A lone glutamate lies on a strand at this site, an acid among mostly nonpolar neighbours. It belongs to our target, the RecT protein from Eubacteriales, and facing it is a helical minibinder of 68 residues.

Target: MIIVDMVKALEPEIRRALPAVLTPERFTRMALSAINNTPALAECTPMSFIAAMMNAVQLGLEPNTPLGQACMIPYKNKGVLECQFQLGYKGMIDLAYRTGQVQMIQAQIVREYDYFEYQYGLDPKLIHRPGGDGDRGDITFTYGLFRLTNGGFGFEVSNKADMDAFAAKYSKSFGSKYSP

Starting binder: ESEEDIIEELREAFEDFIESDDGGDPDRFYDVFAALFASLKDNPNSTSFHIVIKLLIRFIIFEKIRDQ

Predicted starting complex, target first:
């Protein structure tokens, strides 16, 4: 009830911040649904809860859906229970597709017993057939590829040395955990 | 250039995110990411979009490796 009262009091600010497809009434229903699904959120400070909801709405995401793209998480901050919005990588993919400019994004791990062939240059190719059942072996490459609706495309292949260098650079606090 | 500045800020937010146990400063990363997509939606020039998509792909690959 306190959160509903705050939403009403902040309606002009919420209305100005909402994407065109969402109304303050839908914002209120989303907020109540989130609390119903995760009752601990009602114990968070109301301002932190509204802020987390606003982050989700500004990104055009509905938190706590079966798609698992985003969620609202209670956490203690200096003894006070606060609500935090978290966007997962699946939510980021959805945001990219919502631009209308992405036809396809794909990221894959290549293993030892897979068939894998690639080339750059004027006739780029990327062919990956995963190995059969059972152990596919160690990671040998990773790749990502994309196609845009305007006809642009690209891909990038990283070998194991590049992957190890990336992990070492960005995983200092987790080096032993991310070591192959 | 504002695109290059935003891309560098996203790279820095991504580095901060993957080096932290609790995801670093997720609000900064998500805010920069969302602002960049909003800008590209209105200005569909593909150059900056290719860079942003490649950074997203590297983030996805990193998460896939962590899940193994």
């Amino acid at each position: 009830m306190i959160i509903v009262d705050m939403v009403k009091a902040l309606e002009p600010e919420i209305r100005r911040a909402l994407p065109a497809v969402l109304t303050p009434e839908r914002f209120t229903r989303m907020a109540l649904s989130a609390i119903n699904n995760t009752p601990a959120l009602a114990e968070c400070t109301p301002m932190s809860f509204i802020a987390a909801m606003m982050n989700a709405v500004q990104l055009g995401l509905e938190p706590n859906t079966p798609l698992g793209q985003a969620c609202m998480i209670p956490y203690k901050n200096k003894g006070v229970l606060e609500c935090q919005f978290q966007l997962g990588y699946k939510g980021m993919i959805d945001l990219a597709y919502r631009t209308g400019q992405v036809q396809m994004i794909q990221a894959q791990i290549v293993r030892e017993y897979d068939y894998f062939e690639y080339q750059y240059g004027l006739d780029p190719k990327l062919i990956h057939r995963p190995g059969g059942d059972g152990d596919r072996g160690d990671i040998t490459f990773t790749y990502g590829l994309f196609r845009l609706t305007n006809g642009g495309f690209g891909f990038e292949v990283s070998n194991k040395a590049d992957m190890d260098a990336f992990a070492a650079k960005y995983s200092k606090s987790f080096g032993s955990k991310y070591s192959p | 250039e504002s695109e290059e500045d935003i891309i560098e800020e996203l790279r820095e937010a991504f580095e901060d995110f993957i080096e932290s146990d609790d995801g670093g400063d997720p609000d900064r990363f998500y805010d920069v990411f969302a602002a960049l997509f909003a800008s590209l939606k209105d200005n569909p020039n593909s150059t900056s979009f290719h860079i942003v998509i490649k950074l997203l792909i590297r983030f996805i690959i990193f998460e896939k490796i962590r899940d193994q």

Every structure here is predicted, and every verdict on binding is computed from those structures, not measured. Each variant makes several changes to the template, the best binder so far, and is compared with it. The first template is the starting design, which has no reliable pose on the target.

Is the variant with D21->E and F33->I predicted to improve on the template?

Result: No, the two are roughly equal. One change lengthens an acid in a binder loop, and the other trades a ring on helix 2 for a branched chain. Neither design settles on the target, so there are no contacts to compare, and the template stays.

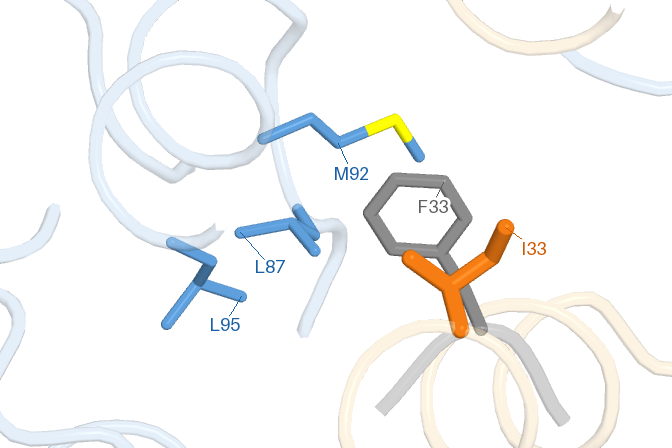
F33->I near target L87, M92 and L95, with the old side chain gray, the new one orange and target residues blue. Here and below, any dashes link polar atoms that lie close in one sampled model; the text counts only contacts that most of the models share.

What's the verdict on F29->L, Y30->H and L56->Q?

Result: Unfavourable, with weaker predicted binding. Helix 2 gives up aromatic bulk, and helix 3 swaps a leucine for a polar amide. Losing nonpolar surface may be the cost, but without a dependable pose that is a guess.

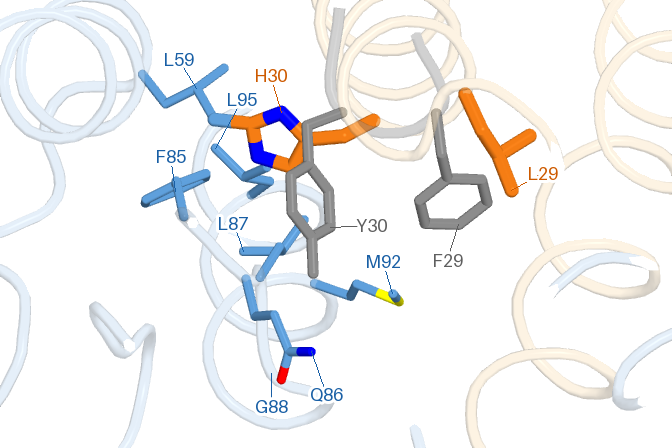
Y30->H and F29->L near target Q86, L87, G88 and M92.

Would E19->L and H50->M strengthen the binder's grip?

Result: No, predicted binding stays about where it is. Helices 1 and 3 each gain a greasy side chain, yet the binder's placement remains uncertain. Extra hydrophobicity at these positions does not appear to be enough.

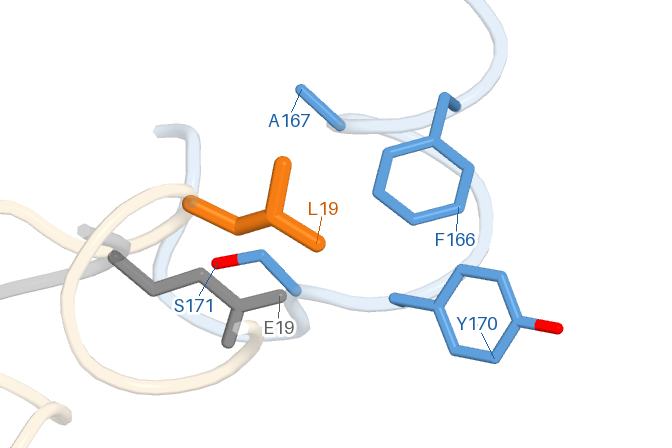
E19->L near target F166, A167 and Y170, with the old binder laid onto the new pose.

Should we expect F49->D, I53->V and F62->Y to be an improvement?

Result: No, the prediction is a step backward. Helix 3 takes on a charge, loses a methyl group and gains a hydroxyl. A more polar helix may be harder to bury, though no trustworthy pose is available to show it.

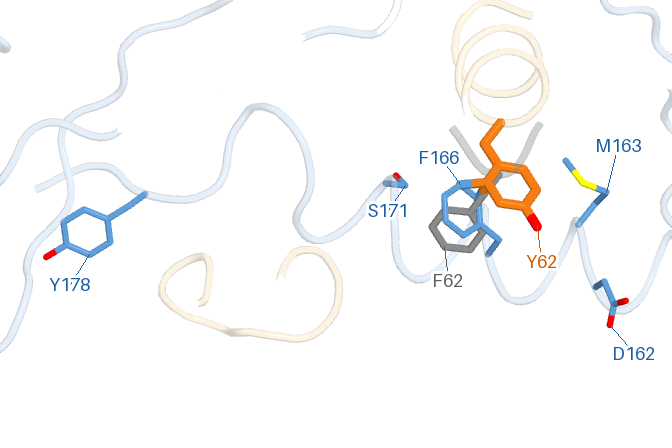
F62->Y near target M163, F166 and Y178.

How does the pair R58->M and I61->V fare?

Result: Unfavourably, as modelled binding weakens. Helix 3 loses a positive charge, and a branched side chain one turn along shrinks. The binder still has no settled position, so contacts cannot tell us which matters.

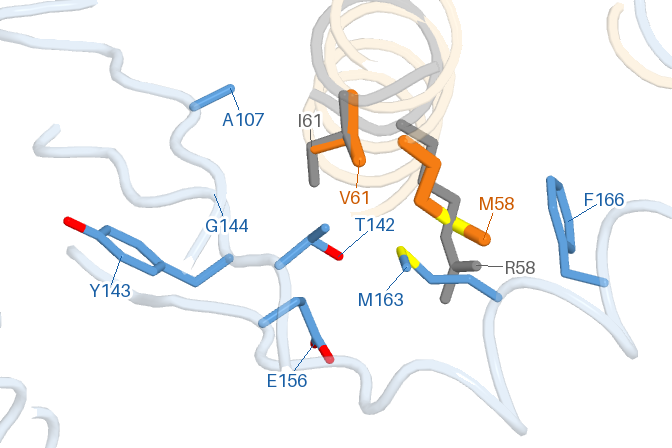
I61->V and R58->M near target T142, G144 and E156.

Would K54->H and R58->H tighten the hold on the target?

Result: No, the predicted hold loosens. Two long, basic side chains on helix 3 become short, mostly neutral rings. Reach or charge may count here, but the pose is too uncertain to say, and the starting design remains the template.

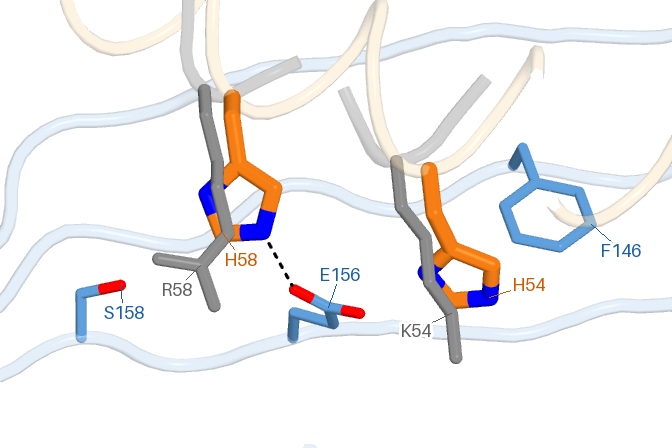
K54->H and R58->H near target F146, E156 and S158.

Is a variant carrying E15->D, P44->A and F59->D predicted to do better?

Result: No, it does worse. An acid on helix 1 shortens, a loop loses its rigid proline, and a ring on helix 3 becomes a carboxylate. The last is the most drastic chemically, but with no firm pose we cannot assign blame.

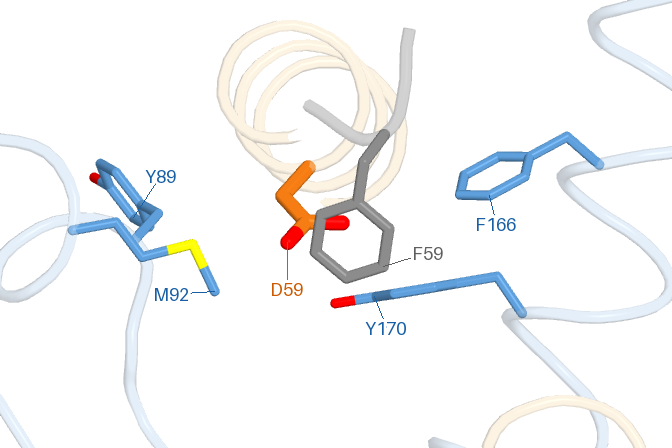
F59->D near target Y89, M92, F166 and Y170.

What's the verdict on D27->S with F33->I?

Result: Neutral, with predicted binding essentially unchanged. This variant of helix 2 does yield a pose, in which binder I33 rests against target M92 and binder S27 makes no lasting contact. That nonpolar pairing brings no clear advantage, so neither change is kept.

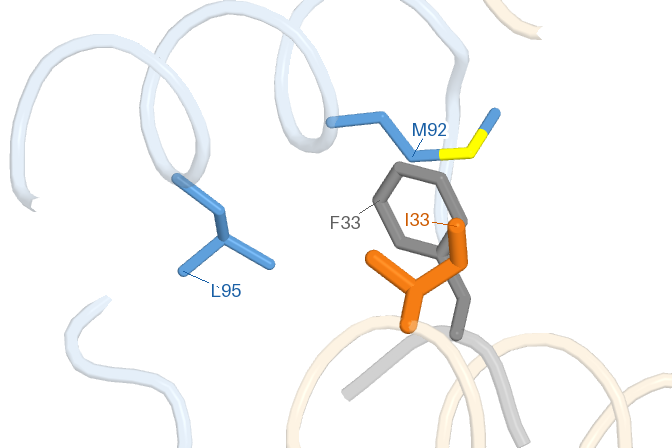
F33->I beside target M92 and L95.

Would F49->L, I53->L, I57->V and F62->L strengthen the grip?

Result: Yes, predicted binding strengthens, and this variant becomes the template. Where the start has no reliable placement, helix 3 now lies along the target. Binder L49 meets target Q101 and L148, binder L53 meets target V102 and F146, and binder V57 sits over target G144. Further along, binder L62 nestles against target F166, A167 and Y170.

All four positions stay hydrophobic, so the gain probably comes from shape. Glycine has no side chain, which may let a compact valine bring the helix close to the target's sheet. The changes arrive together, however, and share the credit.

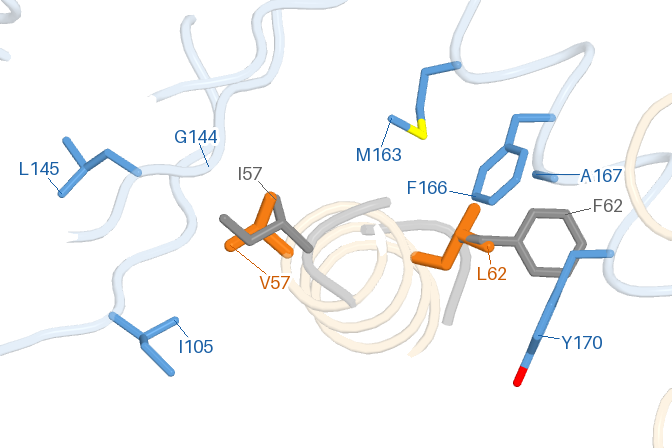
F62->L and I57->V near target G144, F166, A167 and Y170.

Are L53->Q and L56->M predicted to improve on this template?

Result: No, they are a large step backward. In the template's helix 3, L53 lies against target V102 and F146, and L56 against target M92. With the changes, the pose is no longer reliable. Burying an amide among nonpolar groups is a plausible cause, though the more flexible methionine may contribute.

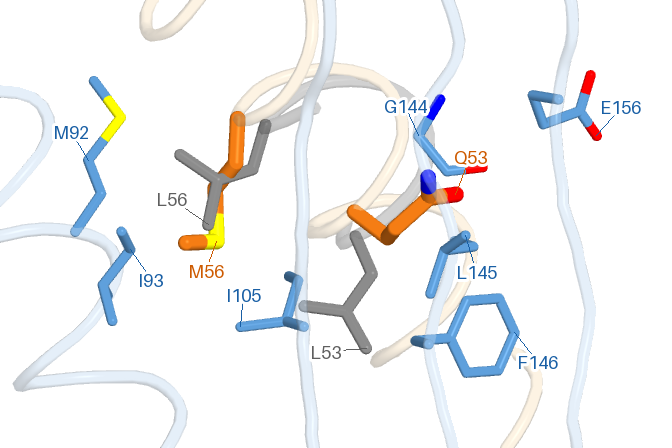
L53->Q and L56->M near target M92, I93, I105 and F146.

Where do L49->F and F59->Y leave us?

Result: About level in predicted binding, so the template stays. Binder F49 touches the same target Q101 and L148 as the leucine does, suggesting room for either. Binder residue 59, also on helix 3, moves from target Y170 and F174 to target Y89 and M92.

Elsewhere, binder K41 and N45 gain hydrogen bonds, while binder F17 and F37 lose packing contacts. The gains and losses seem to cancel.

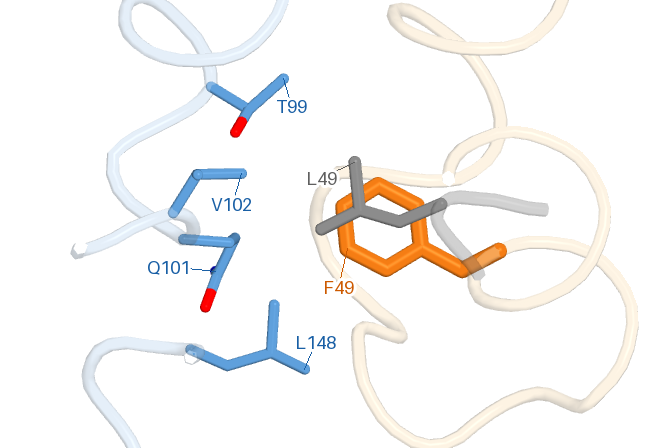
L49->F near target Q101, V102 and L148.

Would F14->W, E19->M, L49->N and L62->R give a firmer grip?

Result: No, the modelled grip weakens. On helix 1, the template's F14 and E19 only graze target F166 and K169, respectively. On helix 3, its L49 is seated against target Q101 and L148, and its L62 against target F166, A167 and Y170. The variant has no dependable pose. Putting an amide and a charge into those seats is the likelier cause, although nothing isolates it.

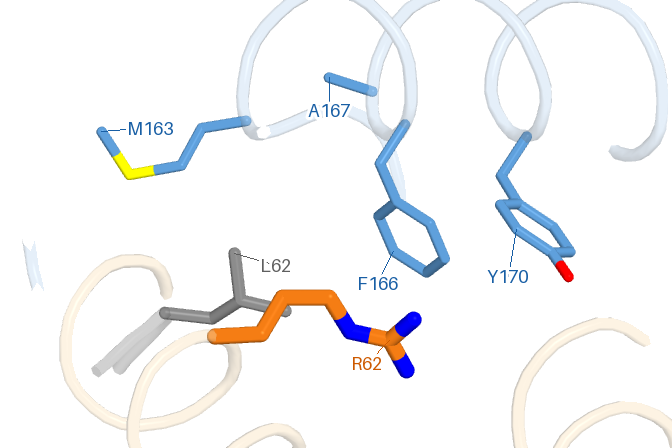
L62->R near target M163, F166, A167 and Y170.

Is the variant with P26->R and L56->F predicted to be an improvement?

Result: Yes, and it becomes the template. On helix 2, binder P26 lies against target S173 and F174, whereas the arginine replacing it hydrogen-bonds to the backbone of target L87. Proline has no such donor to offer. On helix 3, binder L56 touches target M92, and the phenylalanine extends that contact to target I93 and I105, apparently filling a nonpolar hollow more fully.

Binder S46 also gains a hydrogen bond to target N150, while binder H50 loses touch with target F153. Either change, or both, could drive the gain.

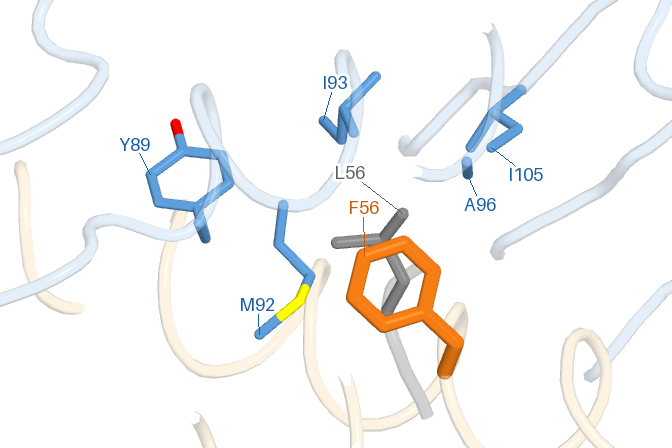
L56->F among target M92, I93 and I105.

What's the verdict on E19->L, L49->M and R58->M?

Result: Strongly unfavourable, with much weaker predicted binding. In the template, E19 on helix 1 has no steady partner. On helix 3, its L49 rests on target Q101 and L148, and its R58 lies against target E156. The variant loses its reliable pose.

Removing a positive charge beside that glutamate may hurt, and every variant that replaces binder R58 fares worse. Each carries other changes too, so this remains an inference.

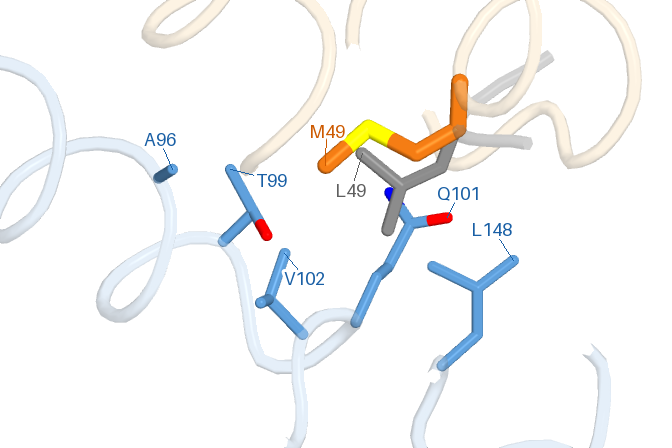
L49->M near target Q101, V102 and L148.

Would D21->G, Y30->A and K54->R strengthen the hold?

Result: Yes, predicted binding strengthens greatly, and all three enter the template. On helix 3, binder K54 already lies against target F146 and forms a salt bridge with target E156. Arginine keeps both and also reaches target G154, perhaps because its broad, flat tip suits the sheet.

The other changes remove side-chain bulk. In the loop, binder D21 gives up a salt bridge to target K177, and the glycine only brushes target F166, Y170 and S173. On helix 2, binder A30 keeps the tyrosine's contacts with target L87 and M92 but loses target G88.

Smaller residues may let the binder settle closer. Binder F17 now reaches target F166, binder F29 reaches target M92, and binder I18 gains a backbone hydrogen bond to target K169, though other contacts lapse. No single change can claim the improvement.

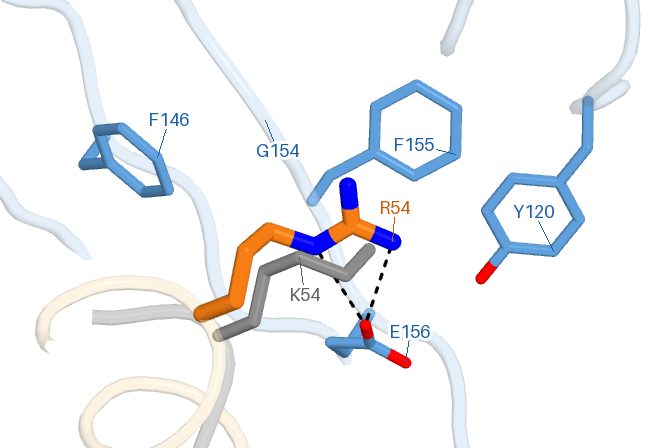
K54->R near target F146, G154 and E156.

Should we expect F29->L and R54->W to improve on the template?

Result: No, the prediction is a step backward. On helix 2, binder F29 touches target M92, but the shorter leucine finds no steady partner. Binder W54 still lies against target F146, yet lacks the arginine's contact with target G154 and its salt bridge to target E156. Binder V57 and I61 also lose touch with that glutamate. Fresh contacts elsewhere, such as binder I60 with target A107, apparently do not compensate.

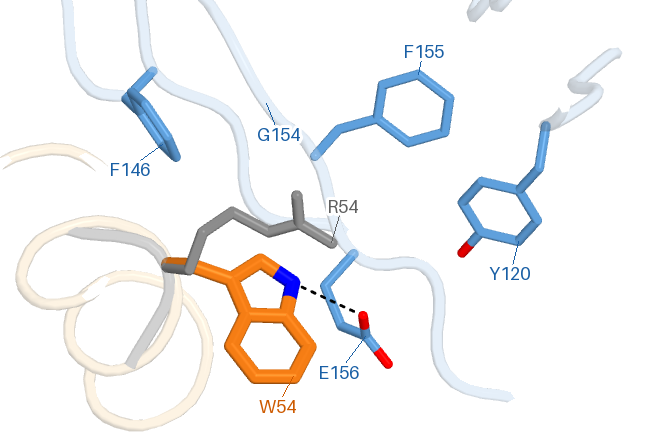
R54->W near target F146, G154 and E156.

The best design overall is therefore the template carrying D21->G, P26->R, Y30->A, F49->L, I53->L, K54->R, L56->F, I57->V and F62->L. Its predicted binding is far better than the start's, and its interface is modelled with confidence.

Final binder: ESEEDIIEELREAFEDFIESGDGGDRDRFADVFAALFASLKDNPNSTSLHIVLRLFVRFIILEKIRDQ

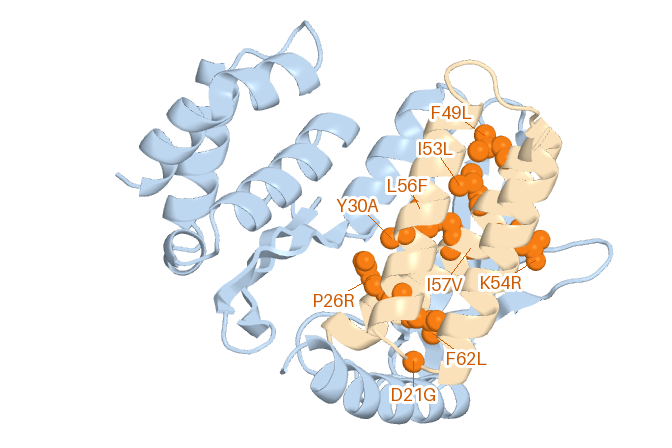
The whole final complex, with the target pale blue, the binder pale orange and side chains that differ from the start as orange spheres.

So what does this target want? The predictions favor a well-fitted hydrophobic face on binder helix 3. That means leucine or phenylalanine at 49 against target L148, leucine at 53 against target F146, valine at 57 over target G144, and leucine at 62 against target F166. Around target M92 they favor phenylalanines at binder 29 and 56, with a small alanine at 30.

Among polar groups, they favor arginines at binder 54 and 58 beside target E156, and another at 26 to reach the backbone of target L87. Glycine at binder 21 accompanies backbone hydrogen bonds from the end of helix 1 to target K169 and S173.

They disfavor amides or charges at binder 49, 53, 56 and 62, and the loss of positive charge at 54 or 58. Since every variant combines changes, these preferences are firmer as a pattern than at any one position.